# Engineering a nanobody against a Pseudomonadota transporter

The target was a transporter from Pseudomonadota, possibly a single domain of it.

Target sequence: MSTPETPPPAPPASKPTQPRNPLHGVTLEAMVVGLADYFGWDELGQQIPIRCFQIDPSVGSSLKFLRKTPWAREKVESLYLFMLRDQRRNAQD

Starting nanobody, numbered sequentially: QVQLQESGGGLVQAGGSLRLSCAAAGRTLSDDDVGWFRQAPGKEREFVGTMNWRTGSTYYADSVKGRFIISRDNAKNTVYLQMNSLKPEDTAVYYCAAFVLDRRKGDYEAYWGQGTQVTVSS

Here is the predicted structure of the unmutated complex.
Amino acid sequence: MSTPETPPPAPPASKPTQPRNPLHGVTLEAMVVGLADYFGWDELGQQIPIRCFQIDPSVGSSLKFLRKTPWAREKVESLYLFMLRDQRRNAQD
Amino acid sequence: QVQLQESGGGLVQAGGSLRLSCAAAGRTLSDDDVGWFRQAPGKEREFVGTMNWRTGSTYYADSVKGRFIISRDNAKNTVYLQMNSLKPEDTAVYYCAAFVLDRRKGDYEAYWGQGTQVTVSS
């Protein structure tokens, strides 16, 4: 009878680190206000070329569209994250 | 208020090309976002790309960027999807959509076509 053989311990499980949600606590409105302030509506409409950013843009009209349109919200969220990284880089100067 | 009819789907070999059409009726598209979505079996419908009708500006999902081209013909009130370098993972039902500001409601309405099947064989 062989001794009970335990398999070698797995390497210490890297507890799956939930990625931090960098948008935690950030409302869609805050993202749109931030993007419009940072880029201006013209550049925002070039980055995300949708009607609400290119034709009579405003925070209110944009929110009407984005709240119904998950594909567009995802693009807004991505650009907002880019903006935050860009702001950090520029502030180091 | 807007009826959308897709056409041009079919079977194509990997690496091939196919052009989809979406004819709009009921009203002229003038400054609406119009575009393409797709749904593979057992998956949720996913964004492919859109065009702002007035400006002609286009916006694509990363998975199709550089391979798919959206265009329009104002006279025919029609939007197109040129699909190049097709892959088996592009196999899906493709839907045309228009996102129209309804001035009476002061809100957006989404209109969808019935879909056209695209099958890419390996």
């Amino acid at each position: 009878m062989s001794t009970p053989e335990t398999p070698p311990p797995a390497p210490p499980a890297s507890k799956p680190t939930q990625p931090r949600n960098p948008l935690h606590g950030v409302t869609l409105e805050a993202m749109v206000v931030g993007l419009a302030d940072y880029f201006g509506w013209d550049e925002l409409g070039q980055q995300i070329p949708i009607r609400c950013f290119q034709i009579d843009p405003s925070v209110g009209s944009s929110l009407k569209f984005l709240r119904k349109t998950p594909w567009a919200r995802e693009k807004v969220e991505s650009l907002y994250l880019f903006m935050l990284r860009d702001q950090r880089r520029n502030a180091q100067d | 208020q807007v009826q959308l009819q897709e056409s041009g789907g079919g079977l194509v070999q990997a690496g091939g090309s196919l052009r989809l059409s979406c004819a709009a009726a009921g009203r002229t598209l003038s400054d609406d976002d119009v575009g393409w979505f797709r749904q593979a079996p057992g998956k949720e419908r996913e964004f492919v790309g859109t065009m702002n009708w007035r400006t002609g500006s286009t916006y694509y999902a990363d998975s199709v960027k550089g391979r798919f081209i959206i265009s329009r013909d104002n006279a025919k009130n029609t939007v197109y999807l040129q699909m190049n370098s097709l892959k088996p993972e592009d196999t899906a039902v493709y839907y045309c959509a228009a996102f129209v500001l309804d001035r009476r409601k002061g809100d957006y309405e989404a209109y969808w076509g019935q879909g056209t099947q695209v099958t890419v064989s390996s």

All structures and binding effects here were computed rather than measured, and may be mistaken.

## The CDR3 and CDR2 loops

The first mutant changed nanobody lysine 105 to threonine, at a CDR3 position with no stable target contact. It was a better predicted binder and became the template. The Thr105 backbone hydrogen-bonded to target Lys64 in place of Gly106, and nanobody Asp107 moved its salt bridge from target Lys68 to Lys64. Removing a positive charge near these lysines may have helped.

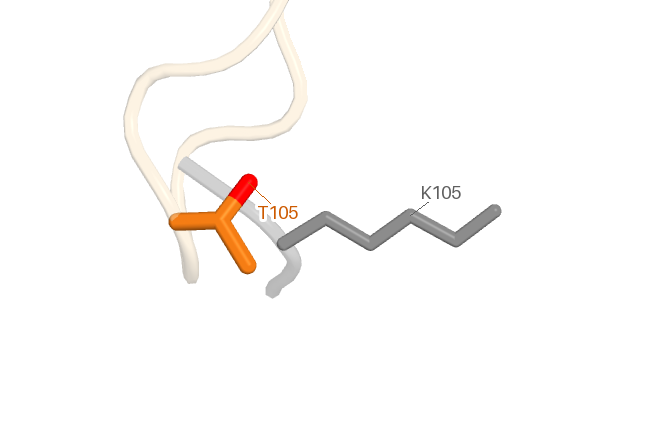
Lysine 105 to threonine, with the old side chain gray and the new orange; target residues, blue in close-ups, are too distant to appear here. Here and below, any dashes link polar atoms that lie close in one sampled model; the text goes by what most predictions agree on, which may be fewer bonds.

In CDR2, asparagine 52 to aspartate altered a hydrogen-bond partner of target Gln54. The substitution was computed to be highly unfavorable. No reliable binding arrangement emerged, perhaps because a charge was costly to bury beside target Ile50.

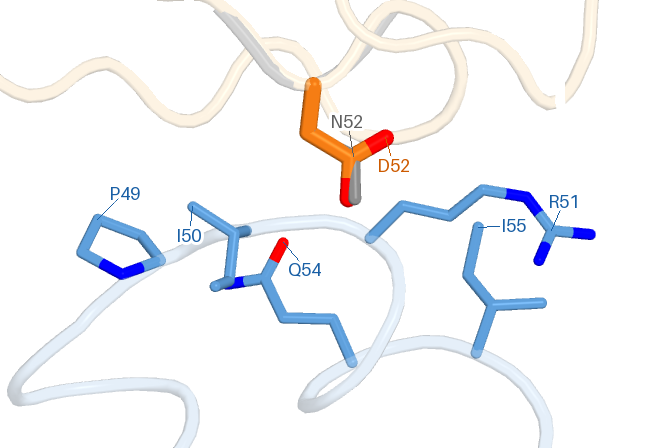
Asparagine 52 to aspartate, overlaid beside target Ile50, Arg51 and Gln54.

Tyrosine 59 to tryptophan enlarged a CDR2 ring resting against target Ile48, Pro49 and Lys75. The modelled interface improved, and this mutant became the template. Trp59 kept those neighbors and also reached target Ile50, Trp71 and Ala72, suggesting that the broader ring covered more hydrophobic surface.

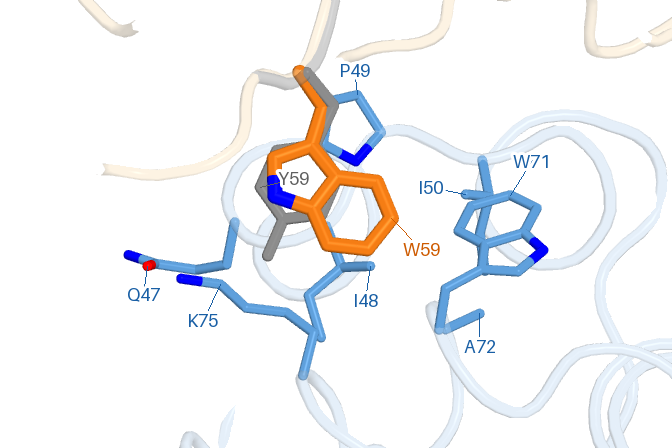
Tyrosine 59 to tryptophan among target Ile48, Pro49, Ile50, Trp71, Ala72 and Lys75.

The next mutant combined threonine 55 to valine with glutamate 109 to aspartate. Thr55 had hydrogen-bonded to target Gln54, while Glu109 only grazed target Lys68. Predicted affinity was essentially unchanged, so the template stayed. Val55 lay against target Ile55, possibly offsetting the lost bond, and Asp109 found no lasting partner.

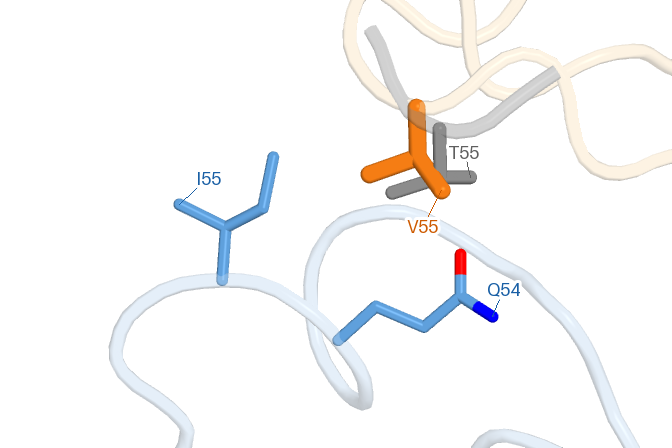
Threonine 55 to valine near target Gln54 and Ile55.

## Around target Phe65 and Arg51

Phenylalanine 99 to proline and tyrosine 108 to valine removed two CDR3 rings. Phe99 had contacted target Phe65, Thr69 and Trp71; Tyr108 had lain against target Lys64 and Phe65 and hydrogen-bonded to Arg51 and, through its backbone, Lys68. This mutant was a far poorer predicted binder and could not be placed reliably. The smaller residues probably left target Phe65 poorly covered.

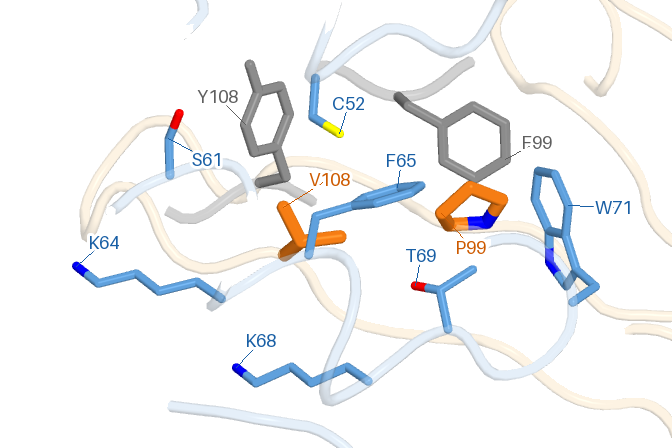
Phenylalanine 99 to proline and tyrosine 108 to valine around target Lys64, Phe65 and Trp71.

Aspartate 31 to serine, in CDR1, accompanied aspartate 107 to serine. The aspartates had formed salt bridges with target Arg51 and Lys64, respectively, and Asp31 also touched target Ile55. The pair was expected to reduce affinity sharply. The binding mode became uncertain, plausibly because neutral serines could not complement the target's positive charges.

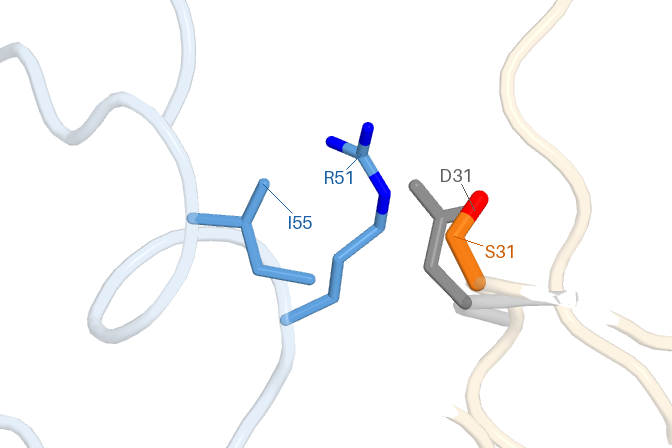
Aspartate 31 to serine, overlaid beside target Arg51 and Ile55.

Aspartate 33 to methionine was paired with threonine 55 to phenylalanine. Asp33 had nestled against target Ile50 and Arg51, hydrogen-bonding to the latter's backbone, while Thr55 bonded to target Gln54. The modelled interface deteriorated severely, leaving no dependable complex. Lost hydrogen bonds or added bulk at either site could have been responsible.

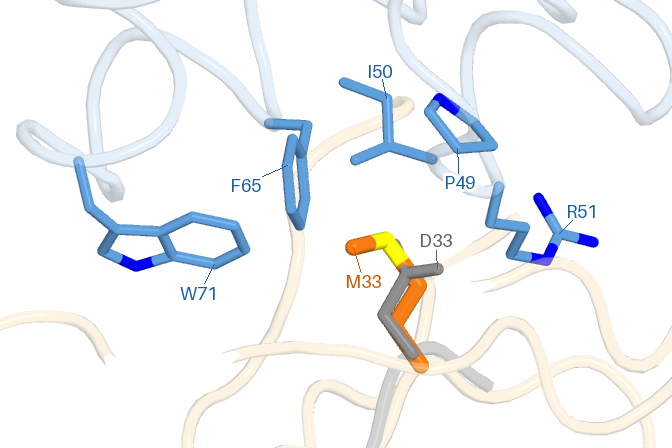
Aspartate 33 to methionine, overlaid near target Ile50, Arg51 and Phe65.

Aspartate 31 to histidine and arginine 54 to methionine changed two neighbors of target Ile55, the first also salt-bridged to target Arg51. The combination was computed to be strongly unfavorable. Met54 still touched Ile55, but His31 offered Arg51 only a backbone hydrogen bond, and nanobody Tyr108 lost its bond to that arginine. Weakened pairing with Arg51 was a likely cause, although neither substitution was tested alone.

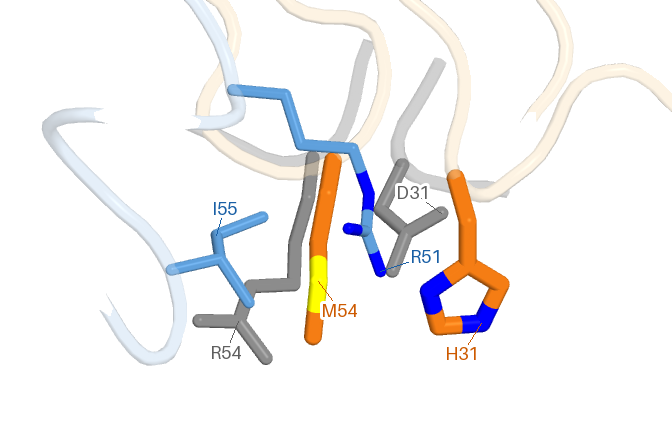
Aspartate 31 to histidine and arginine 54 to methionine beside target Arg51 and Ile55.

## Beside target Trp71

Tryptophan 59 to tyrosine and phenylalanine 99 to valine shrank two residues that touched target Trp71. The result was a poorer predicted binder. Tyr59 retained only target Pro49 and Lys75, and Val99 only Phe65 and Thr69. Both thus lost Trp71, though undoing the earlier gain at position 59 might alone have explained the decline.

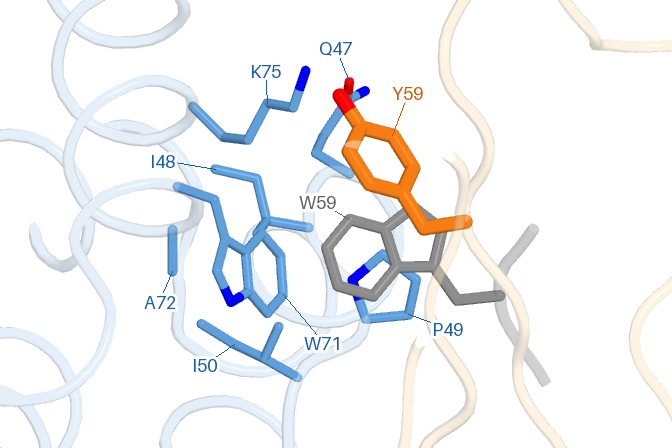
Tryptophan 59 to tyrosine near target Pro49, Trp71 and Lys75.

Phenylalanine 99 to proline was then made alone, replacing the ring that met target Phe65, Thr69 and Trp71. It was expected to reduce affinity greatly. Pro99 fell short of Trp71, and hydrogen bonds from nanobody Asn52 to target Gln54 and from nanobody Thr105 to target Lys64 disappeared. Besides removing aromatic surface, proline may have distorted the base of CDR3.

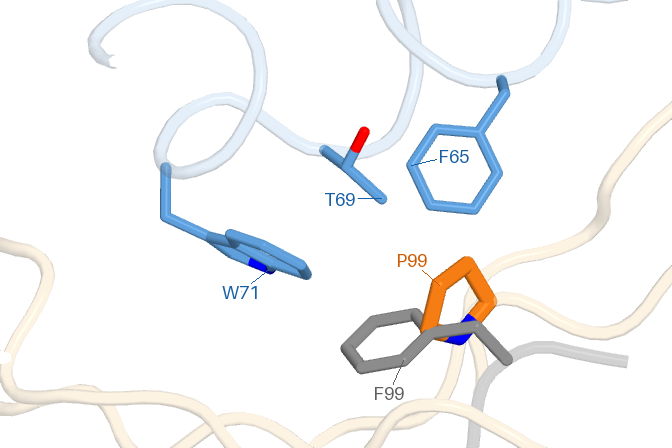
Phenylalanine 99 to proline facing target Phe65, Thr69 and Trp71.

## Polar contacts of the loops

Threonine 55 to valine, on its own, removed the hydroxyl that bonded to target Gln54. The substitution was computed to be roughly neutral and was not kept. Val55 again met target Ile55, while nanobody Asp31 lost that contact and nanobody Tyr108 lost its bond to target Arg51. Gains and losses apparently balanced.

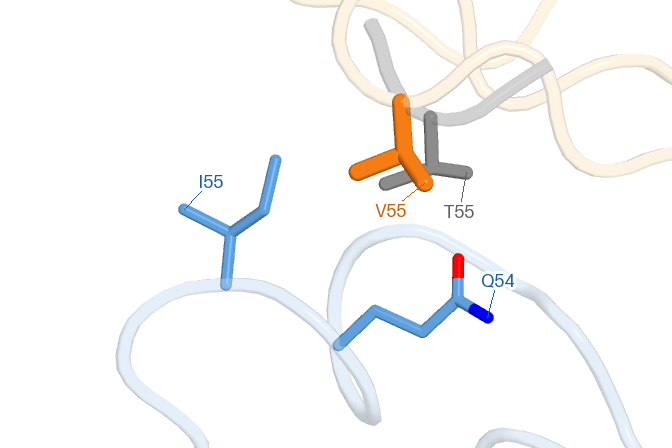
Threonine 55 to valine beside target Gln54 and Ile55.

Threonine 50 to valine and asparagine 52 to lysine altered CDR2 residues that touched target Trp71 and hydrogen-bonded to target Gln54, respectively. The modelled interface deteriorated drastically, and no credible arrangement remained. A long, positive lysine near target Arg51 may have been both crowded and repelled, but the valine's share was unknown.

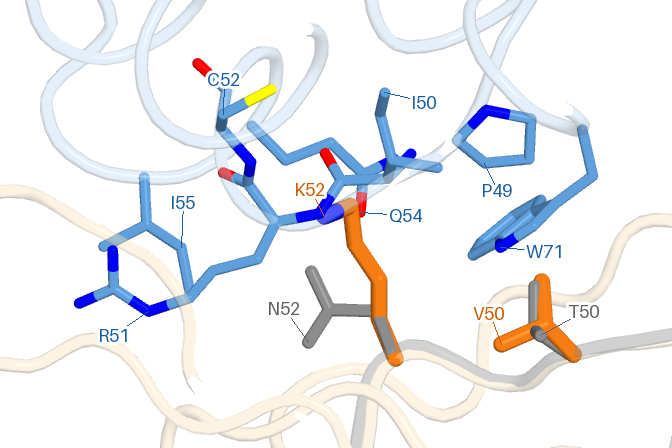
Threonine 50 to valine and asparagine 52 to lysine, overlaid near target Arg51, Gln54 and Trp71.

Aspartate 107 to alanine came with tyrosine 108 to tryptophan. Asp107 had paired with target Lys64, and Tyr108 had linked target Arg51, Lys64, Phe65 and Lys68. This mutant was a much poorer predicted binder, with no trustworthy orientation. The missing charge, the missing hydroxyl or the larger ring could each have contributed.

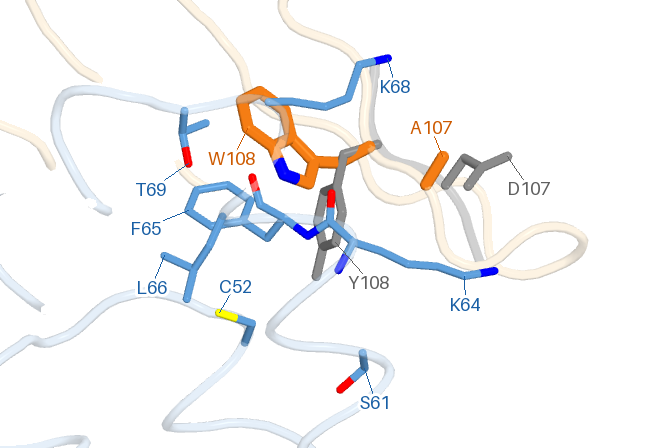
Aspartate 107 to alanine and tyrosine 108 to tryptophan, overlaid near target Lys64, Phe65 and Lys68.

Aspartate 32 to glutamate was combined with asparagine 52 to valine. Asp32 had no persistent target contact, whereas Asn52 hydrogen-bonded to target Gln54. The pair was expected to enhance affinity and was carried into the template. Glu32 remained unengaged, Val52 settled against target Ile50 and Arg51, and nanobody Asp33 gained contact with target Phe65. A compact, uncharged residue seemed to suit position 52, although glutamate could have contributed indirectly.

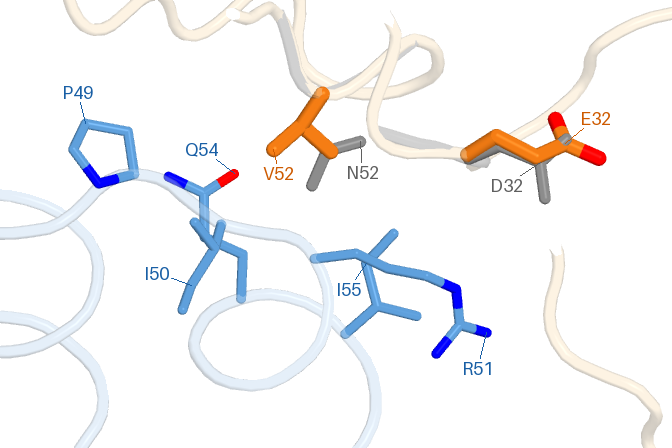
Aspartate 32 to glutamate and asparagine 52 to valine, overlaid near target Ile50, Arg51 and Gln54.

## Facing target Arg51

Aspartate 33 to methionine, now alone, replaced a residue that touched target Ile50, Arg51 and Phe65 and bonded to the Arg51 backbone. It was computed to be very unfavorable. Met33 kept all these neighbors but lost the hydrogen bond, and nanobody Asp107 lost its salt bridge to target Lys64. Nonpolar contact apparently could not replace the carboxylate's bond to the backbone.

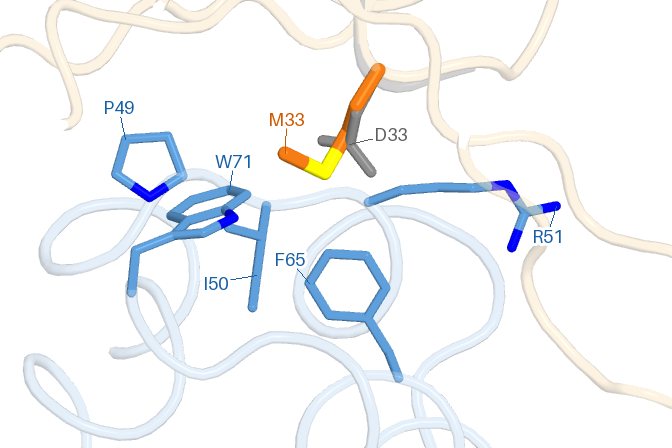
Aspartate 33 to methionine among target Ile50, Arg51 and Phe65.

Arginine 103 to serine removed a positive CDR3 charge close to target Arg51. Predicted affinity hardly moved, and the template was retained. Ser103 made no regular contact, so any repulsion relieved was probably minor.

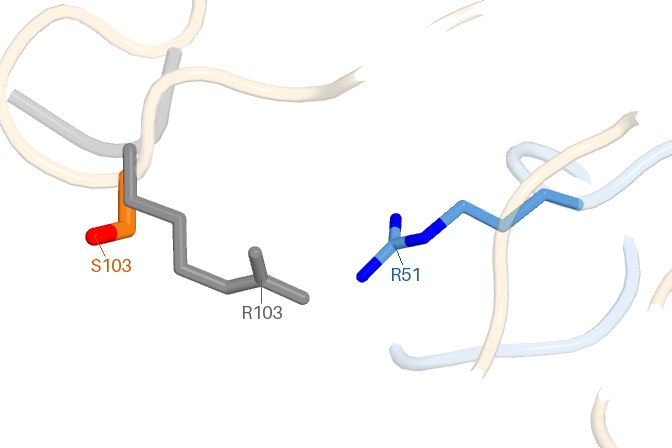
Arginine 103 to serine near target Arg51.

## The whole interface

The best design, a far better predicted binder than the start, carried aspartate 32 to glutamate, asparagine 52 to valine, tyrosine 59 to tryptophan and lysine 105 to threonine.

Final sequence: QVQLQESGGGLVQAGGSLRLSCAAAGRTLSDEDVGWFRQAPGKEREFVGTMVWRTGSTWYADSVKGRFIISRDNAKNTVYLQMNSLKPEDTAVYYCAAFVLDRRTGDYEAYWGQGTQVTVSS

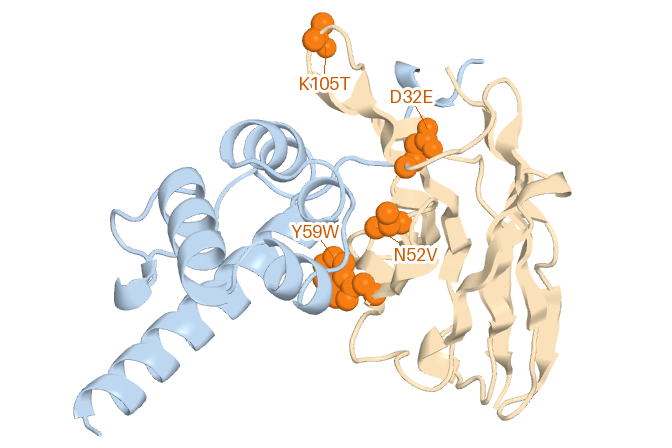
The final complex, with the target pale blue, the nanobody pale orange and substituted side chains as orange spheres.

The predictions favored large aromatic side chains over the target's hydrophobic patch: nanobody Trp59 and Phe99 against target Trp71, supported by framework Phe37 and Phe47, and a small nonpolar residue at position 52 against target Ile50. They also favored nanobody Asp33 bonded to the target Arg51 backbone. Nanobody Asp31 and Asp107, paired with target Arg51 and Lys64, and Tyr108 between them appeared worth preserving, although each was changed only alongside another substitution.

Nanobody position 105 fared better with threonine than lysine, while position 55 tolerated valine and position 103 serine. The predictions argued against a charge at 52, methionine at 33, proline at 99, and removing the acidic partners of the target's positive side chains.